# An antibody Fv against a DUF4387 protein

The target was a small DUF4387 domain-containing protein from Alphaproteobacteria. Its site spanned several strands and the helices and loops around them, mixing charged side chains with nonpolar patches.

Target sequence: MGRLGDAVRAVRSKNAGPFMVTVDIFCDTDAAFQWVNAAVSTAAVARLYRVDPERVGRYELPEIRAVKFSFPRPVPQGSRGDRDMHGAQWAVLLAEAEFEEPGQ

Starting Fv: VH: QVQLQQSGAELAKPGASVNLSCKASGYTFTDDLIHWVKQRPGQGLEWIGYIFPLIGRTSYNQQFKDKATLTADKSSSTAYMQLSRLTYEDSSVYYCARDYSDTDTYGIGLDVWGTGTTVTVSS VL: DVLMTQIPLSLPVSLGDQASISCRSSQNLLTSYGYTKLEWYLQKPGQSPKLLIYKVSNRASGVPDRFSGSGSGTDFTLKISRVEAEDLGVYYCFQRYQLPLTFGSGTKLEIK

Backbone model:
Amino acid sequence: MGRLGDAVRAVRSKNAGPFMVTVDIFCDTDAAFQWVNAAVSTAAVARLYRVDPERVGRYELPEIRAVKFSFPRPVPQGSRGDRDMHGAQWAVLLAEAEFEEPGQ
Amino acid sequence: QVQLQQSGAELAKPGASVNLSCKASGYTFTDDLIHWVKQRPGQGLEWIGYIFPLIGRTSYNQQFKDKATLTADKSSSTAYMQLSRLTYEDSSVYYCARDYSDTDTYGIGLDVWGTGTTVTVSS
Amino acid sequence: DVLMTQIPLSLPVSLGDQASISCRSSQNLLTSYGYTKLEWYLQKPGQSPKLLIYKVSNRASGVPDRFSGSGSGTDFTLKISRVEAEDLGVYYCFQRYQLPLTFGSGTKLEIK
């Protein structure tokens, strides 16, 4: 298990309109990209953000060694979900999440 | 307008340390990497490393691993490079540059560069 | 490390000439996923480098169409169809295929 942010070049998030979020993972190497594709599943992302996995879009962008996820903003749970997820803070959650360590 | 403002020239003695700054404006500092690049007088460009300011993750060229330390202060939108145990070979211009990547445009590159900081190591 | 070799090191031209600068990598930069992060930068005298071309052949914003990039694998070329005075300086290729990231040795474009 290793922290995603330690294995990849960057993680970036942005709002895609008022009801959707995108989170992008950018890799420096083919090995990191292959590992992200294997370790960072749609199901794991859905669990992390507490959204329905059937509503999570996954797009692999090998031309730039990136993986993009899109999903609806989590339903507000009072103030917690909305206040914990501002702009770049979606990226922090993914960057700090642990996955199986990449193959060397 | 995206800008990287670098700190002023440094004059230092051998064995000392200097701290160079690169203040970002015009974009969200935590979205993009900051790279550092060395250019010796009359010579080409050498990649030192980068920092991802969101979480402080760094990647270094092995040649600079024991020379350079990269940090970032999110509250001031400023990246820093400390050069330690200076020698005459460290006399150079040092640039910071933003690494802009975007999935919609399939990546751009080092699209904004600072003006450079000259470091002179002299007895 | 990926070594980036530029040829020529110095390219004297007359204004209006076509110029061609070569960059060769020591490793194939085309991945199994069909991408190449190969960039070209121009550094004019006394200035910071400026991005000209990204992803082999895409011009950065504000770069005139007389600049074109091409190539694949290990061999890359930057062409200037009609050299103008503002094009003088040192051109660097740059690979972001693998760490450490590396610049080419540089090609100085100068007046004959």

All structures and effects on binding described here were computed, and none was measured. Numbering is sequential along each chain and follows no antibody scheme. Binder residues are marked VH or VL; unmarked residues belong to the target.

## CDR-H3 and the target's arginines

The first candidate changed G to L at position 109 of VH and came out far ahead in the prediction, becoming the parent sequence. Neither residue touched the target consistently. However, neighbouring VH I108 gained contact with R9 and I64, while VH D102 lost its salt bridge to K14. Replacing a flexible glycine may have steadied the loop.

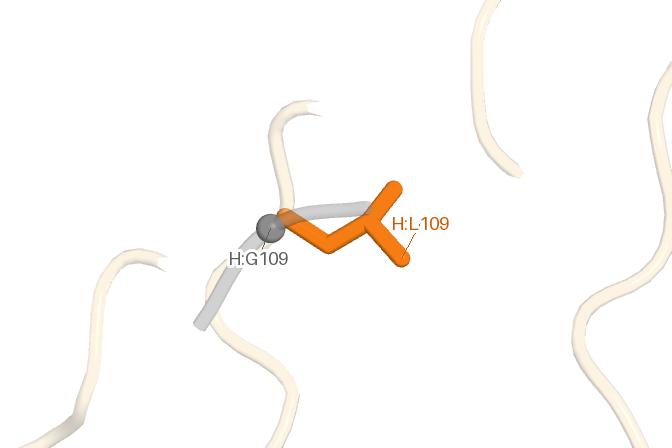
G to L at VH position 109, with the old side chain gray and the new one orange; target residues, blue in other close-ups, are too distant to appear. These views use one predicted model apiece and draw its polar contacts as dashes; the text goes by what most predictions agree on, which may be fewer bonds.

Combining D to P at VH position 99 with Y to D at VL position 97 was predicted to weaken binding greatly. The aspartate had formed a salt bridge with R9, and the tyrosine's backbone had hydrogen-bonded to R65. No reliable complex emerged, so loop distortion by proline was only one possible cause.

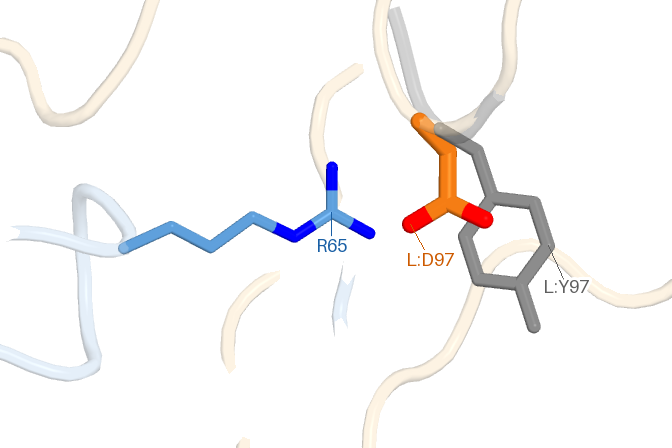
Y to D at VL position 97 beside R65, overlaid on the parent's pose.

## CDR-H2 and the helices beside the strands

With L to I at VH position 54 and Y to Q at VL position 35, the next candidate was expected to be a weaker binder. Isoleucine kept V92 but traded A91 for A88. Glutamine kept E63 but lost P62, whose ring suits an aromatic partner. Either change could have loosened the fit.

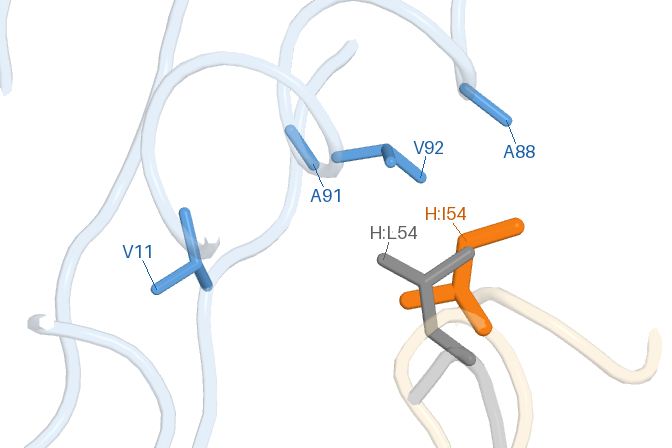
L to I at VH position 54 among V11, A88, A91 and V92.

Two VH substitutions, F to Y at position 52 and R to T at position 57, fell far behind in the prediction. Phenylalanine had covered A10 and V11, while arginine had hydrogen-bonded to the backbone of G5, D6 and V8. Threonine was probably too short to do likewise, though the candidate could not be placed with confidence.

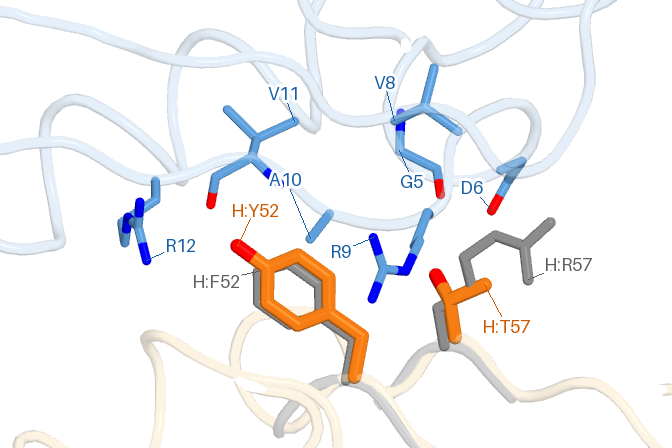
F to Y at VH position 52 and R to T at VH position 57, overlaid on the parent's pose near G5, D6, V8, A10 and V11.

A candidate carrying L to I at VH position 33 and R to K at VH position 57 was predicted to bind more tightly and became the parent sequence. Isoleucine preserved the contact with R9. Lysine lay against D6 and kept the hydrogen bond to the V8 backbone, giving up those to G5 and D6. Elsewhere, VL Y33 gained Q34, VL K37 neared the like-charged R65, and VH D99 lost its salt bridge to R9. These mixed changes did not readily explain the gain.

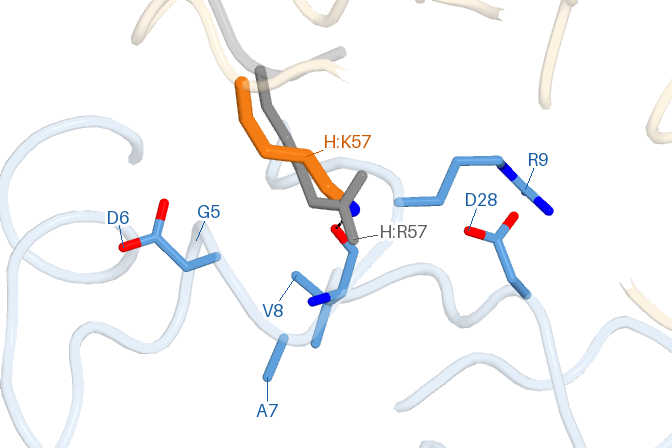
R to K at VH position 57 beside G5, D6 and V8.

## VL and the surface around R65

Changing R to F at VL position 96 gave a weaker predicted binder. It removed a positive charge near R9, but the backbone hydrogen bond to R65 gave way to a glancing contact. VH Y106 also lost E63, and VH I108 lost I64. These losses apparently outweighed restored salt bridges to R9 and K14.

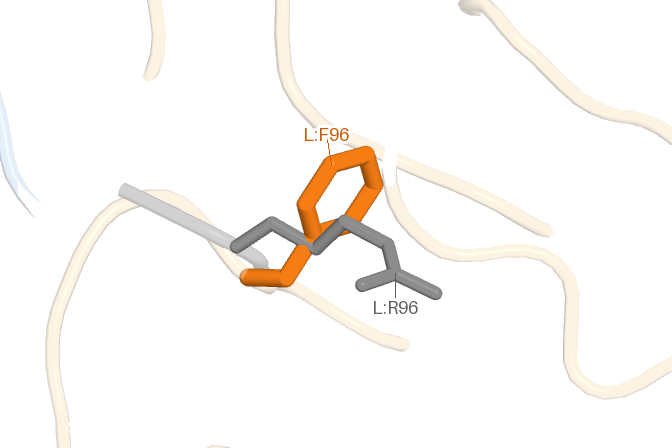
R to F at VL position 96, with no target residue near enough to draw.

The pairing of L to M at VH position 110 with K to H at VL position 37 came out ahead in the prediction, and both entered the parent sequence. Neither residue at VH position 110 made lasting target contact. Histidine kept the hydrogen bond to the E63 backbone without placing lysine's charge beside R65. Relief of repulsion was a plausible reason, although methionine may have contributed from within the Fv.

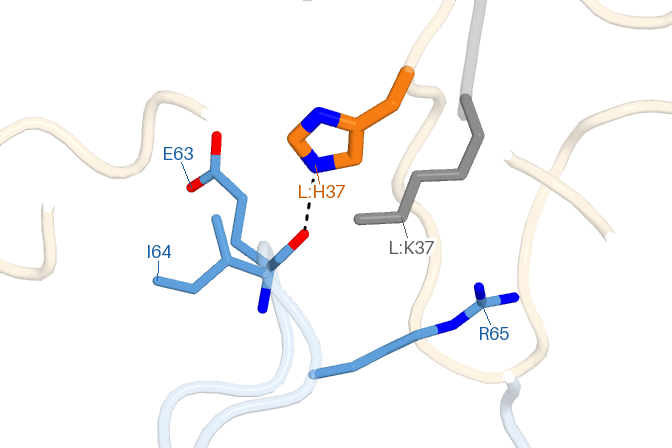
K to H at VL position 37 beside E63, I64 and R65.

Next came K to Y at VH position 57 with R to H at VL position 96, expected to be a much weaker binder. The original residues had hydrogen-bonded to V8 and R65, respectively. Without a trustworthy model of the complex, the loss could not be traced to either.

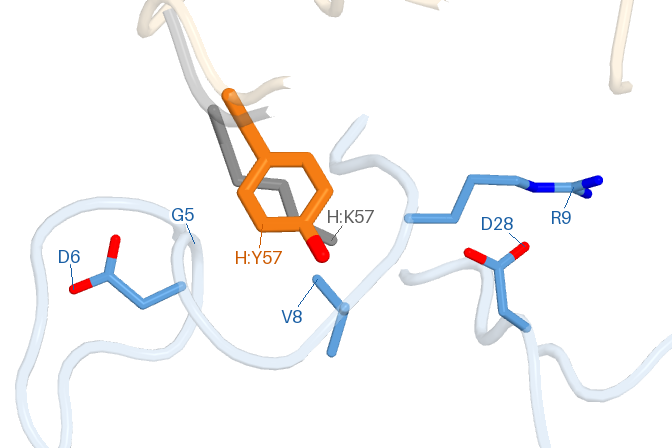
K to Y at VH position 57 near D6, V8 and R9.

## The strand at R12 and the acidic edge

Predicted binding was essentially unchanged by D to Y at VH position 32 with S to K at VL position 32, and the parent sequence stayed. Tyrosine replaced a salt bridge to R12 with packing, while lysine kept only the backbone hydrogen bond to D30 and rested against it. New hydrogen bonds from VH D31 and VH S101 to R12 may have compensated.

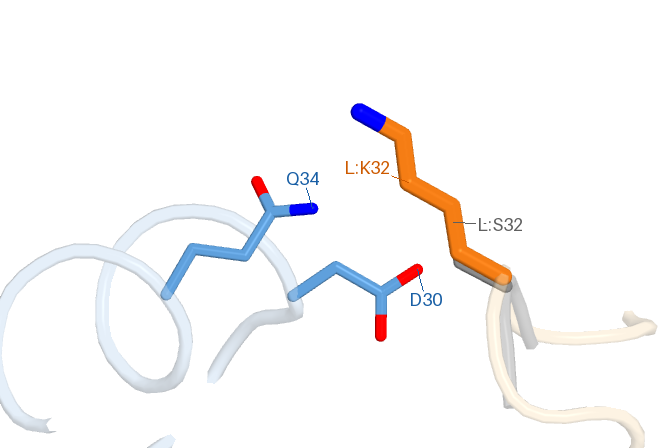
S to K at VL position 32 beside D30 and Q34.

Two hydroxyls were removed by S to A at VH position 101 and Y to F at VL position 35, a candidate that came out level in the prediction and was not kept. Alanine lost the hydrogen bond to R9, which regained VH D99 as a partner, but held its contacts with R12 and F26. Phenylalanine still covered P62 and E63, suggesting that the ring sufficed.

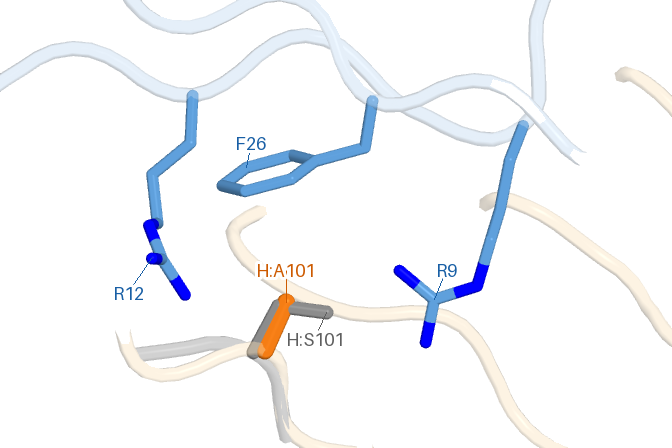
S to A at VH position 101 among R9, R12 and F26.

On its own, F to H at VH position 52 was predicted to bind about as tightly as the parent sequence, which was retained. Histidine stayed against A10 and exchanged packing with V11 for a hydrogen bond to its backbone, apparently an even trade.

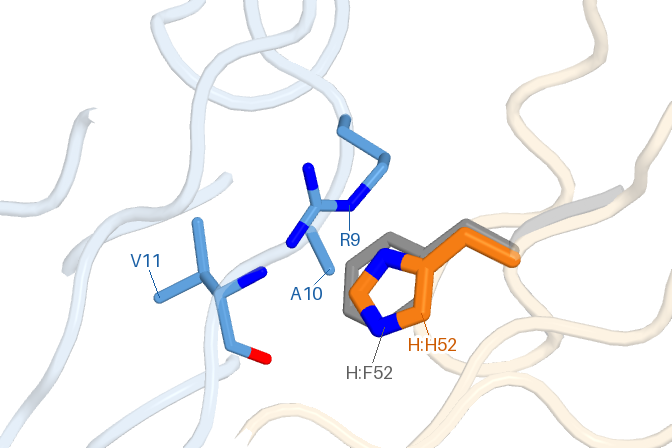
F to H at VH position 52 beside R9, A10 and V11.

In VL, T to K at position 31 with L to K at position 99 came out behind in the prediction. VL K99 gained a salt bridge to D28, while VL K31 only grazed D30. However, VL S32 lost its backbone bond to D30, VL Y35 lost P62, and VL K55 lost its salt bridge to E63. Added positive charge may have fitted poorly on a surface that also held R9 and R65.

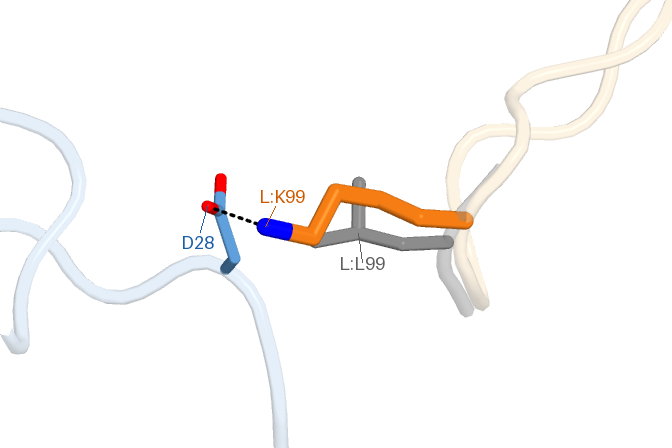
L to K at VL position 99 beside D28.

The substitution S to T at VL position 32 left expected binding unchanged and was not adopted. Threonine, which also bears a hydroxyl, reproduced serine's hydrogen bonds to D30.

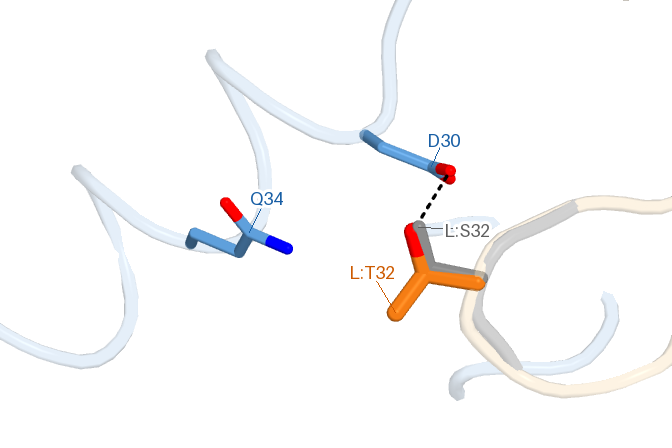
S to T at VL position 32 beside D30 and Q34.

## The P62 loop and the flanks of the site

Replacing Y with V at VH position 106 made no clear difference to the prediction, and tyrosine stayed. Valine lost L61 but still met E63 and I64, so a smaller nonpolar group seemed adequate.

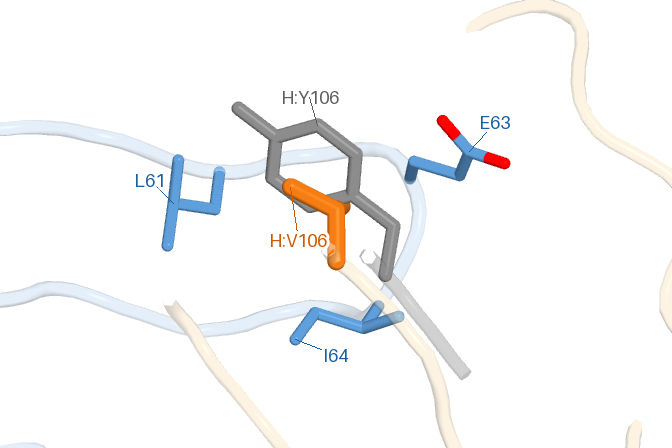
Y to V at VH position 106 beside L61, E63 and I64.

The candidate with K to F at VH position 57 and Y to R at VL position 35 was predicted to bind far more weakly. Phenylalanine's side chain could not donate lysine's hydrogen bond to V8, and arginine removed the ring that had covered P62. Both were plausible causes, but the binding geometry remained uncertain.

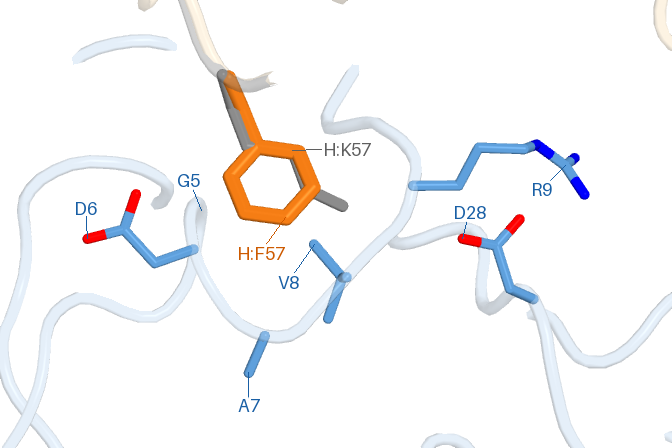
K to F at VH position 57, overlaid on the parent's pose near D6, V8 and R9.

Within VH, Y to R at position 100 and G to S at position 107 tied with the parent sequence in the prediction and were left aside. Both positions had only brushed the target. Arginine brought like charge near R12 and VH Y106 lost I64, perhaps offset by VH I108 regaining R9.

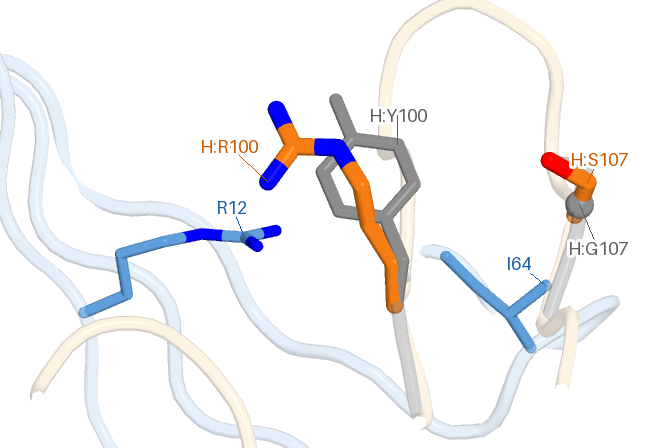
Y to R at VH position 100 and G to S at VH position 107, with R12 and I64.

Together, Y to V at VL position 33 and H to G at VL position 37 were expected to bind comparably and were not carried forward. Valine still reached D30, F33, Q34 and P62, but hydrogen bonds to Q34 and the E63 backbone disappeared. Salt bridges from VH D102 and VH D104 to K14 may have made up the difference.

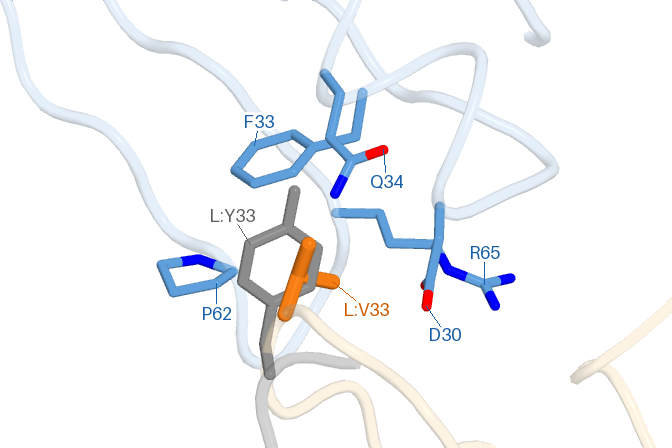
Y to V at VL position 33 among D30, F33, Q34 and P62.

A candidate joining K to Y at VH position 57 with Y to P at VL position 35 came out far behind in the prediction. It replaced both the donor to the V8 backbone and the ring over P62, and proline may have bent CDR-L1. No dependable bound structure was available to distinguish these effects.

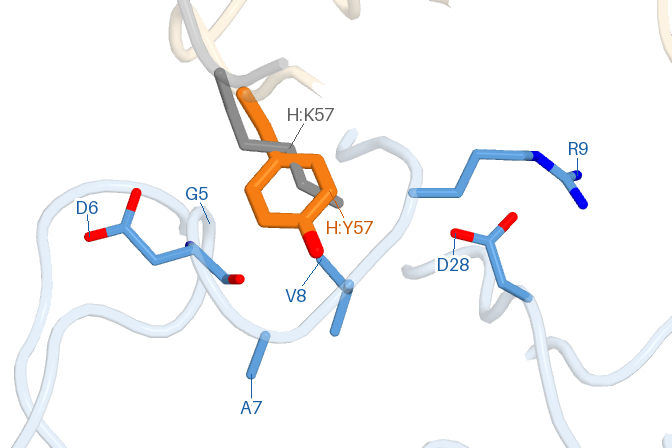
K to Y at VH position 57, overlaid on the parent's pose near G5, D6 and V8.

## The whole interface

The best design carried VH I33, K57, L109 and M110 together with VL H37, and was expected to be a much stronger binder than the starting Fv.

Final Fv: VH: QVQLQQSGAELAKPGASVNLSCKASGYTFTDDIIHWVKQRPGQGLEWIGYIFPLIGKTSYNQQFKDKATLTADKSSSTAYMQLSRLTYEDSSVYYCARDYSDTDTYGILMDVWGTGTTVTVSS VL: DVLMTQIPLSLPVSLGDQASISCRSSQNLLTSYGYTHLEWYLQKPGQSPKLLIYKVSNRASGVPDRFSGSGSGTDFTLKISRVEAEDLGVYYCFQRYQLPLTFGSGTKLEIK

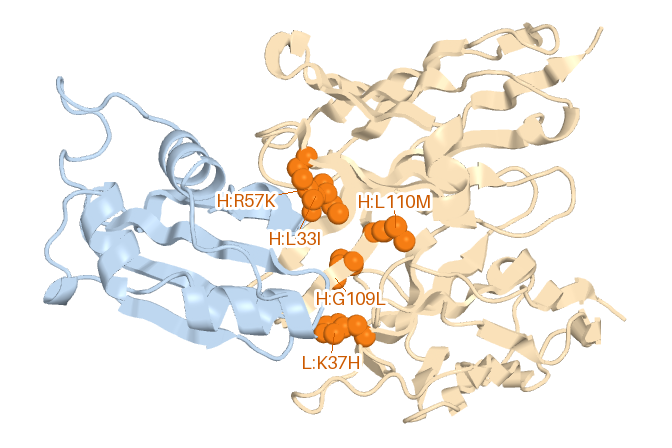
The final complex, with the target pale blue, the binder pale orange and side chains that differ from the start as orange spheres.

The predictions favored a binder that met the central strands with mixed chemistry: VH D32 paired with R12, VH I33 and VH Y50 lay against R9, and small residues at VH positions 101 and 103 fitted beside F26. Nonpolar VH L54 and VH I55 covered the helix bearing A91, V92 and A95. Behind the contact surface, leucine in place of glycine at VH position 109 gave the only gain traceable to a single substitution.

At the flanks, the predictions favored a long, positive hydrogen-bond donor at VH position 57, an aromatic ring at VL position 35, and a largely neutral residue at VL position 37 beside R65, although all three preferences rested on paired substitutions. VH positions 52 and 106 and VL position 32 tolerated histidine, valine and threonine, respectively. The predictions disfavored phenylalanine at VL position 96, along with combinations that put threonine or an aromatic residue at VH position 57, introduced proline into a contact loop, or added lysines at VL positions 31 and 99, even when a new salt bridge resulted.